The target was the DUF1492 domain-containing protein from *Catenibacterium mitsuokai*, and the binder was a 66-residue minibinder.

Target sequence: MSRVKEQLENYRFLKERVEYLENRLVNVKAISYSSYGSTGIPKTKQDLILEKDELIKEMDETRRLVYSIKDTKLRCILCYRYLDGMTIEQVADEMNYSAHHVWKMLRDALSELENAHKCT
Starting binder sequence: DEFARLLRDFMERFERIVRRYAASGDLDPEDFIEELAEAFNDLRISMRLAEFRRRARSGSDADENQ

This is the structural model for those sequences.
Amino acid sequence: MSRVKEQLENYRFLKERVEYLENRLVNVKAISYSSYGSTGIPKTKQDLILEKDELIKEMDETRRLVYSIKDTKLRCILCYRYLDGMTIEQVADEMNYSAHHVWKMLRDALSELENAHKCT
Amino acid sequence: DEFARLLRDFMERFERIVRRYAASGDLDPEDFIEELAEAFNDLRISMRLAEFRRRARSGSDADENQ
């Protein structure tokens, strides 16, 4: 699996983790309770804020990667698939394409991103 | 429940891919394997996301210690 595809797939986990951290930050009492069930050191409110900020930075990096695609159709497909978390079938319905066609367009979009990042 | 739903969604996608390639002699067999690999990868990701959500609900149950 390419580093680009891993970065794109990770976006949904980042989003879920940020949502989790936001809920914890609103609920100070829950922060205390979740720390007691482990052998680890209790997390402070500041630790959670710093983690959330770093995850948001990673999400911004992934969005910039997707926005770097110049082809509007390929960019839209990447947005639907990886940023919005739609299945290939849902993207196909949204854009009125077949699922196979969407799969091929995703393959092309990933290839373009991988080629753009060969210099690193 | 959610695991059963994820399996049904995967099986439907698996079936659609198989039928497409069985019906057409013009499709590249390597594409078949790649499409299947993507379907398996989506199932893996969906299961991991469901686990994240399950753990978040358990961690947010405020009355566990009462």

The modelled site lay mostly on target helices. One stretch, from Lys5 to Tyr20, carried alternating charge around Phe13: Glu9 and Glu16 were acidic, Arg12 and Arg17 basic. The other ran from Arg81 to Arg107 and included Glu89, Ala99, His100 and Trp103. In the starting binder, helix 1 placed Arg13 in a salt bridge with target Glu89. Helix 2 made most of the interface. Its Asp31, Glu34, Glu35 and Glu38 lay against target Trp103, its Asp42 paired with target Arg81, and its Ile45, Arg48 and Leu49 lined target Phe13. Farther along, binder Arg53 paired with target Glu16. All structures and outcomes reported here were computed, not measured, and experiments could show different effects on binding.

The first variant carried R20P, in helix 1 of the binder. Arg20 had rested against target His100. Predicted affinity decreased by a large margin, and the parent sequence was kept. The model gave no dependable placement for Pro20, so its contacts could not be read. The likely reason is that proline fits poorly within a helix, which may have disturbed helix 1 as well as removing the arginine side chain.

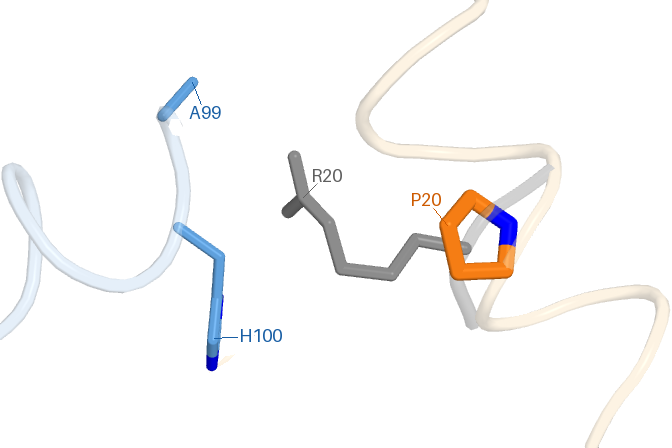
R20P in the binder, with the old side chain in gray, the new one in orange and target residues Ala99 and His100 in blue, the variant being laid onto the earlier design's pose. In every panel, a dashed line is a polar contact in that particular model; a bond that most other predictions lack is treated as absent in the text.

The next variant tested L49N, in helix 2. Leu49 had covered target Arg12 and Phe13 with a nonpolar side chain. Predicted affinity decreased, and the parent sequence stayed as it was. Asn49 was not placed reliably either. Asparagine is smaller and polar, so it probably offered poorer cover to the aromatic ring of Phe13.

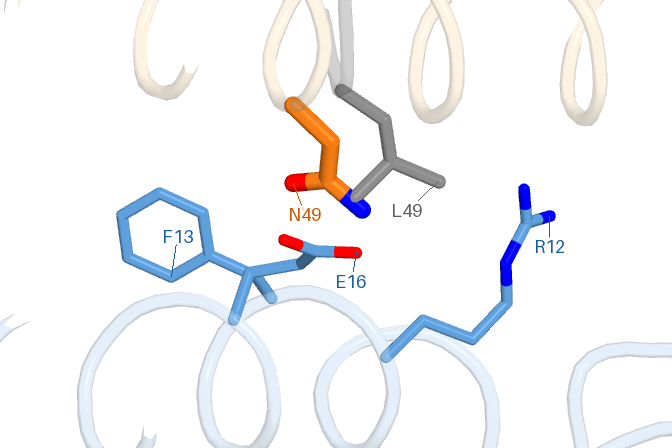
L49N in the binder, shown with target residues Arg12, Phe13 and Glu16.

Three helix 2 substitutions were then combined: E35A, I45V and R48K. In the parent sequence, Glu35 hydrogen-bonded to target His100 and touched Trp103, Ile45 sat against target Glu9 and Phe13, and Arg48 also met Phe13. The combination decreased predicted affinity and was not carried forward. None of the new side chains had a trustworthy modelled position. Alanine cannot form the side-chain hydrogen bond that glutamate made, which may have contributed, but the three changes were not separated.

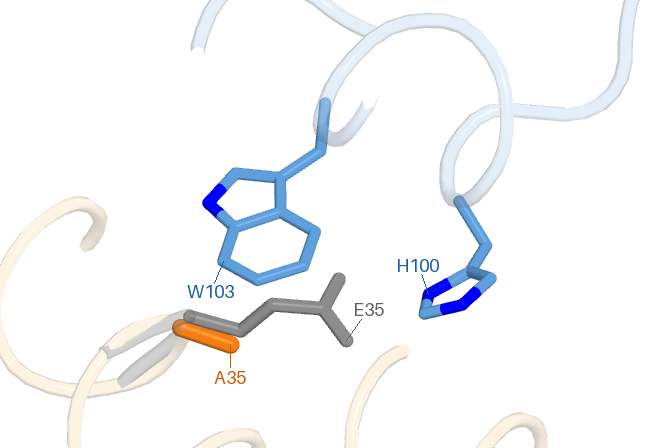
E35A in the binder, shown with target residues His100 and Trp103, the variant being laid onto the earlier design's pose.

Position 35 was changed again, this time alone, by E35M. The glutamate it replaced had the same contacts with target His100 and Trp103 as before. Predicted affinity increased greatly, and the variant became the new parent sequence. Met35 lay against target Ala99, His100 and Trp103. Elsewhere, binder Asp31 gained a hydrogen bond to His100, Arg13 reached Thr87, and Glu38 reached Ile88. A long, nonpolar methionine probably suited the alanine and the aromatic tryptophan better than a charged glutamate did, even though a hydrogen bond was given up.

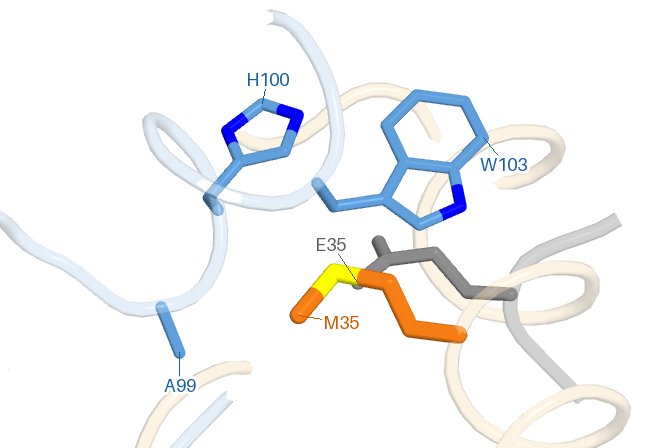
E35M in the binder, shown with target residues Ala99, His100 and Trp103.

On this new parent, F52M in helix 2 was paired with D63G in the C-terminal loop. Phe52 had lain against target Glu16, Arg17 and Tyr20, whereas Asp63 had only a marginal contact with target Arg24. Predicted affinity increased, and both substitutions were carried forward. Met52 kept its contacts with Glu16 and Arg17, and exchanged Tyr20 for Phe13. Gly63 had no lasting contact with the target. The flexible methionine may have fitted better beside Phe13, but the pair was not split, so the gain cannot be assigned to either change.

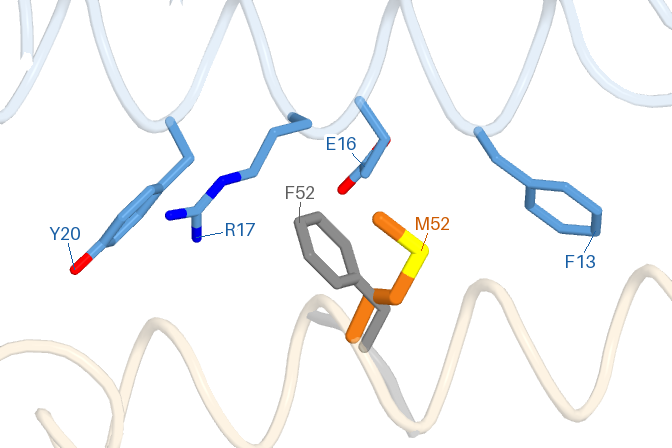
F52M in the binder, shown with target residues Phe13, Glu16, Arg17 and Tyr20.

The following variant joined E38W and R48I, both in helix 2. Glu38 formed salt bridges with target Lys5 and Arg81 and touched Ile88, although it also sat near the like-charged Glu9. Arg48 met Phe13. Predicted affinity decreased, and the parent sequence was retained. Trp38 spread over target Lys5, Ile88, Trp103, Leu106 and Leu110, and Ile48 still reached Phe13. Binder Asp31 gained a salt bridge with target Arg107, while Arg13 lost Thr87. The broad new nonpolar contact apparently did not repay the loss of the charge pairs at position 38, though R48I may also have played a part.

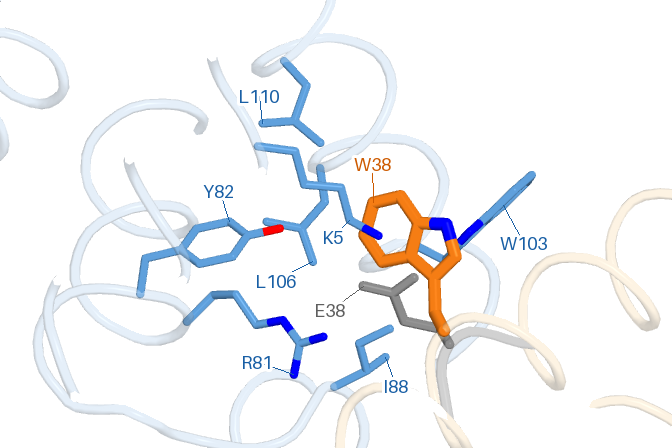
E38W in the binder, shown with target residues Lys5, Arg81, Tyr82, Ile88, Trp103, Leu106 and Leu110.

A22E, L27M and R48T were introduced together. Ala22, in helix 1, had no lasting target contact. Leu27, in the loop between the helices, touched target His100, and Arg48 touched Phe13. Predicted affinity was essentially unchanged, and the parent sequence was kept. Glu22 remained clear of the target, Met27 still met His100, and Thr48 still met Phe13. The preserved contacts are consistent with a neutral result, as leucine and methionine are both nonpolar and similar in size.

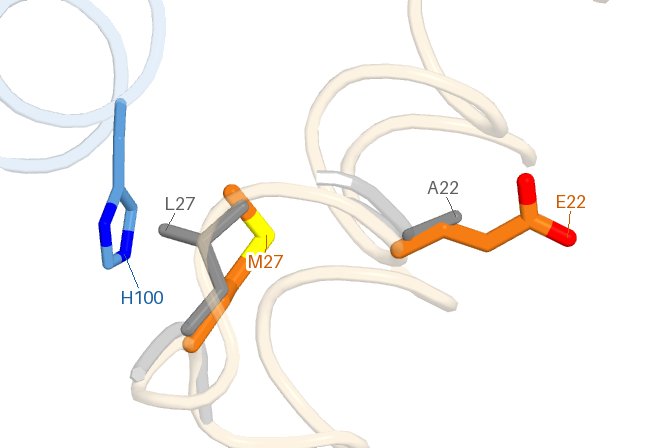
L27M and A22E in the binder, shown with target residue His100.

Another triple variant contained R20F, R48N and L49E. By this stage Arg20 had only slight contact with target Glu89 and Ala99. Arg48 lay on Phe13, and Leu49 covered Arg12, Phe13 and Glu16. Predicted affinity decreased, and none of the substitutions was kept. Phe20 moved against His100, but Asn48 lost its target contact. Glu49 formed a salt bridge with Arg12 while sitting near the like-charged Glu16. Binder Ile45 also lost Phe13, and Met52 lost Glu16 and Arg17. Exchanging a nonpolar leucine for a charge beside Phe13 and Glu16 is a plausible cause, but the variant does not isolate it.

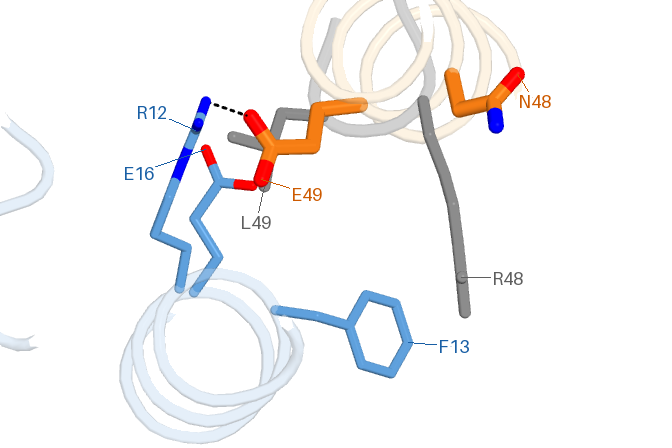
L49E and R48N in the binder, shown with target residues Arg12, Phe13 and Glu16.

R13S, in helix 1, was next combined with E34D and M52G, in helix 2. Arg13 had made a salt bridge with target Glu89 and touched Thr87, Glu34 had rested on Trp103, and Met52 had covered Phe13, Glu16 and Arg17. The combination decreased predicted affinity, leaving the parent sequence in place. Ser13 kept only a faint contact with Glu89, Asp34 still met Trp103, and Gly52 made no lasting contact. Serine has no charge to pair with glutamate and glycine has no side chain, so either loss could have contributed.

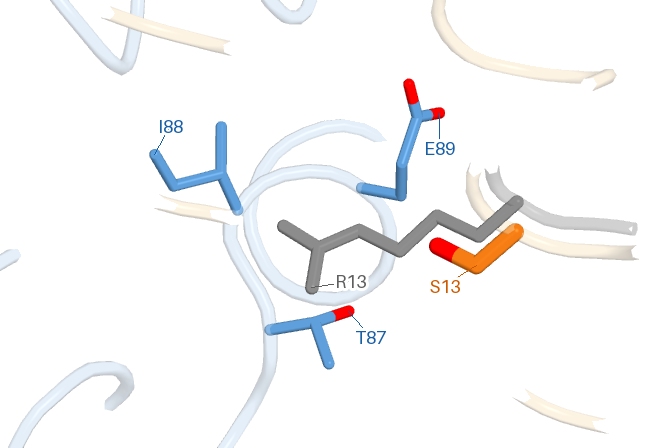
R13S in the binder, shown with target residues Thr87, Ile88 and Glu89.

The next combination was R48L and L49K in helix 2, with D61L in the C-terminal loop. Arg48 had touched Phe13, Leu49 had covered Arg12, Phe13 and Glu16, and Asp61 had lain against target Tyr20. Predicted affinity decreased sharply, and the parent sequence was unchanged. Leu48 still met Phe13, but Lys49 kept only Phe13, and Leu61 lost Tyr20. Binder Ile45 gained contact with Arg12. A positive lysine near Arg12 was probably unfavorable, although the separate contributions remain unknown.

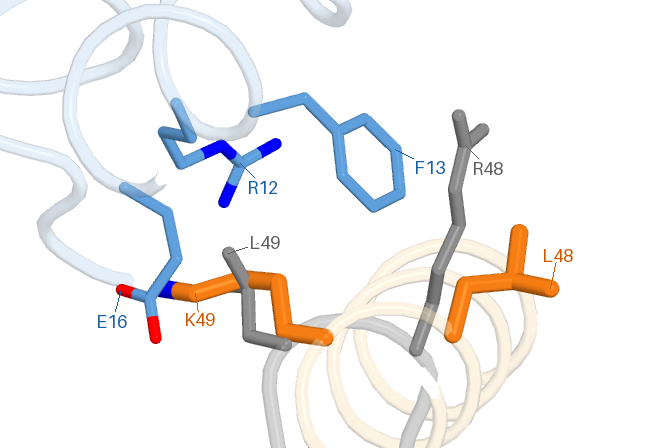
L49K and R48L in the binder, shown with target residues Arg12, Phe13 and Glu16.

Three aromatic residues were brought in by R20Y, M35F and R48W. Arg20 had been only loosely associated with Glu89 and Ala99, Met35 had covered Ala99, His100 and Trp103, and Arg48 had touched Phe13. This variant also lowered predicted affinity by a large margin and was set aside. Tyr20 hydrogen-bonded to His100, Phe35 met Ile88, His100 and Trp103 but no longer Ala99, and Trp48 stayed on Phe13. Binder Asp31 formed a salt bridge with Arg107 but lost its packing against His100; Glu38 exchanged Ile88 for Trp103, and Arg13 lost Thr87. Rigid, bulky rings may have fitted less well than the side chains they replaced, but the new contacts alone do not explain so large a drop.

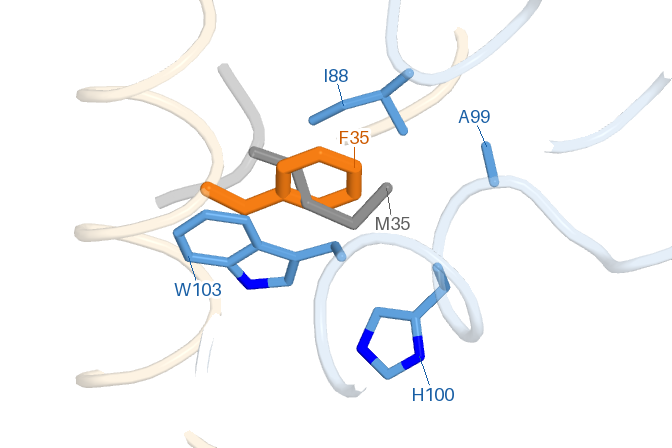
M35F in the binder, shown with target residues Ile88, Ala99, His100 and Trp103.

E64L was examined alone, in the C-terminal loop. Glu64 had no lasting contact with the target. Predicted affinity was practically the same, and the substitution was not adopted. Leu64 made no lasting contact either, which fits a position lying outside the modelled interface.

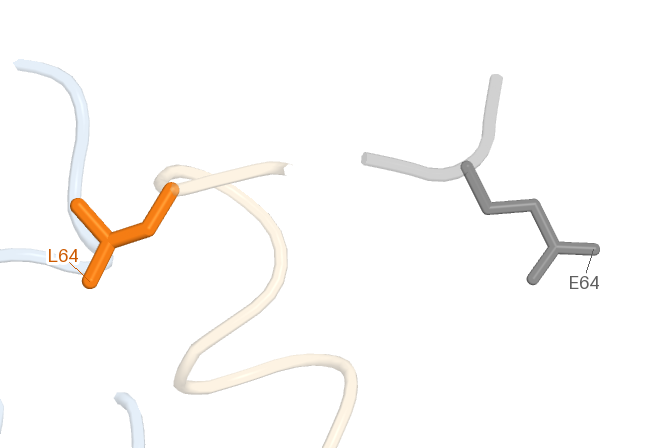
E64L in the binder, with the old binder laid onto the new pose and no target residue close enough to be drawn.

E34K, also a single substitution, reversed the charge at a helix 2 position. Glu34 had rested on target Trp103. Predicted affinity decreased greatly, and the parent sequence was retained. Lys34 was not placed with confidence. Target Lys104 and Arg107 lie in this region, so a positive side chain probably met repulsion where a negative one had been better suited.

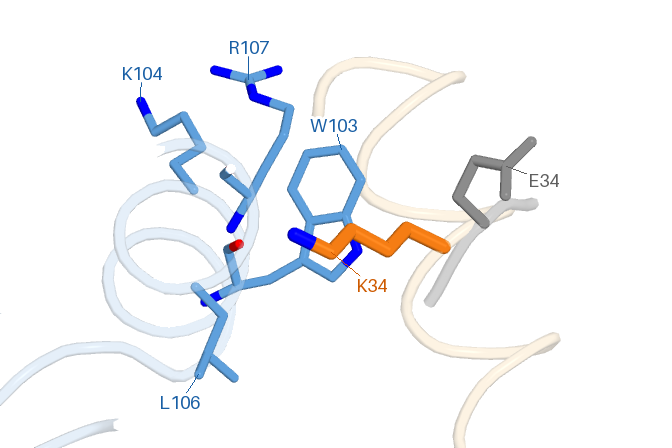
E34K in the binder, shown with target residues Trp103, Lys104, Leu106 and Arg107, the variant being laid onto the earlier design's pose.

L27M and R48T then reappeared, now with S60L in the C-terminal loop. Leu27 touched His100, Arg48 touched Phe13, and Ser60 had no lasting target contact. Predicted affinity showed no meaningful change, and the parent sequence was kept. Met27 and Thr48 preserved the contacts of the residues they replaced. Leu60 reached target Asn23, and binder Arg16 gained Glu89. The added contact at Asn23 was perhaps of little value because a nonpolar leucine has little to offer a polar asparagine.

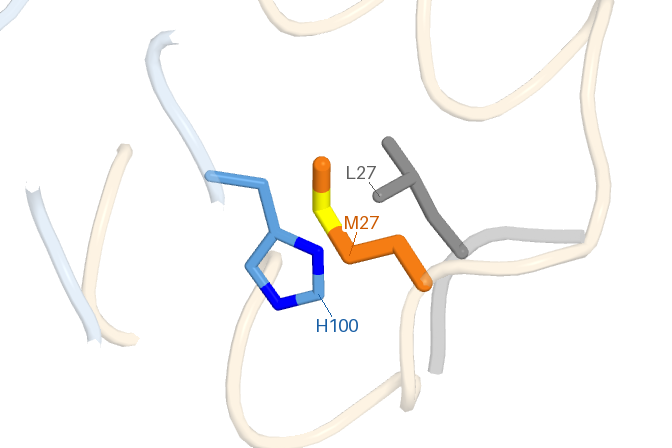
L27M in the binder, shown with target residue His100.

A further variant combined L6V and A22E, in helix 1, with L27M in the loop. Neither Leu6 nor Ala22 had a lasting target contact, while Leu27 touched His100. Predicted affinity increased, and all three substitutions entered the parent sequence. Val6 and Glu22 still made no lasting contact, and Met27 again met His100. The contacts therefore do not explain the gain. A22E and L27M had earlier been neutral alongside R48T, so L6V may have helped, but it was never tested alone.

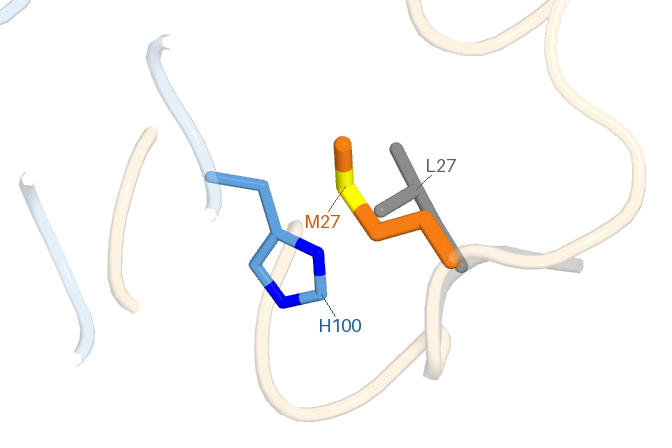
L27M in the binder, shown with target residue His100.

On the updated parent, D1N at the N-terminus was combined with R48T and E64L. Asp1 and Glu64 had no lasting target contact, and Arg48 touched Phe13. Predicted affinity was effectively level, and the parent sequence was not replaced. Asn1 remained free of the target and Thr48 kept Phe13. Leu64 came only marginally near target Arg17, Tyr20, Arg24 and Leu48. Since the one established contact was preserved, a neutral outcome is unsurprising.

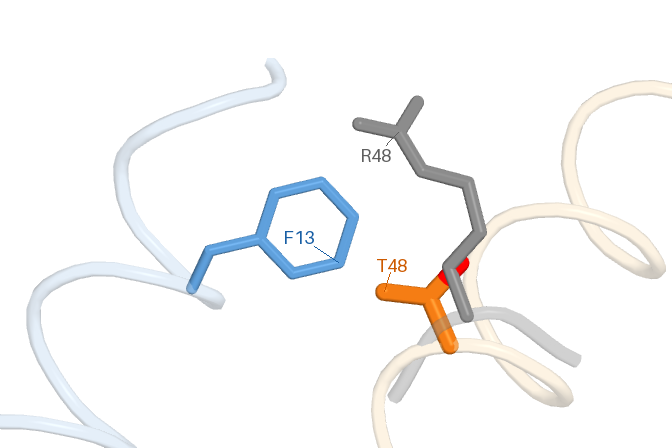
R48T in the binder, shown with target residue Phe13.

The best design overall was therefore the parent that combined E35M, F52M, D63G, L6V, A22E and L27M. Its predicted affinity was far higher than that of the starting sequence, and its interface was modelled with confidence.

Final binder sequence: DEFARVLRDFMERFERIVRRYEASGDMDPEDFIEMLAEAFNDLRISMRLAEMRRRARSGSDAGENQ

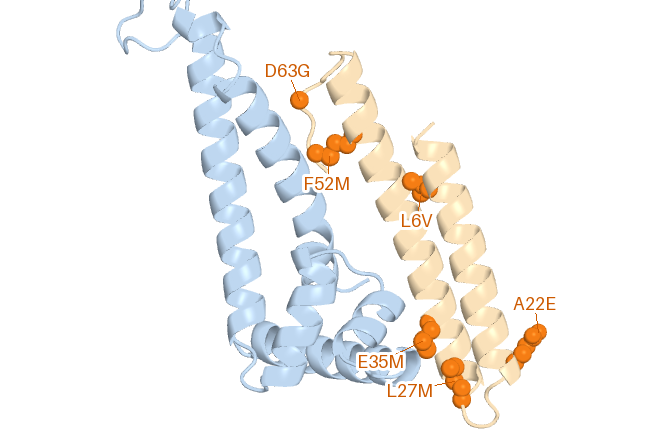
The whole final complex, with the target in pale blue, the binder in pale orange and the side chains that differ from the starting design as orange spheres.

Taken together, the predictions favored a binder whose second helix matches both the nonpolar and the charged parts of this target. Position 35 had the clearest effect: a flexible, nonpolar methionine suited target Ala99, His100 and Trp103, while alanine and phenylalanine appeared only in weaker combinations. Position 49 favored leucine over target Phe13. Asparagine lowered predicted affinity on its own, and glutamate and lysine did so in company. At position 52, methionine was part of a gain and glycine part of a loss, so a nonpolar side chain seems preferable there, with some doubt.

Charge mattered where the target offered a partner. An acidic residue was favored at position 34, near target Lys104 and Arg107, and lysine should be avoided there. Keeping glutamate at position 38, opposite Lys5 and Arg81, and arginine at position 13, opposite Glu89, also appears sensible, although their replacements were tested only in groups. Proline should be kept out of helix 1 at position 20. Position 48 tolerated threonine in several neutral combinations, and position 27 accepted either leucine or methionine against His100. Position 64, at the edge of the complex, accepted leucine without a clear change. The benefit that came with L6V, A22E and L27M remains unexplained by contacts, a reminder that a modelled interface does not account for every predicted gain.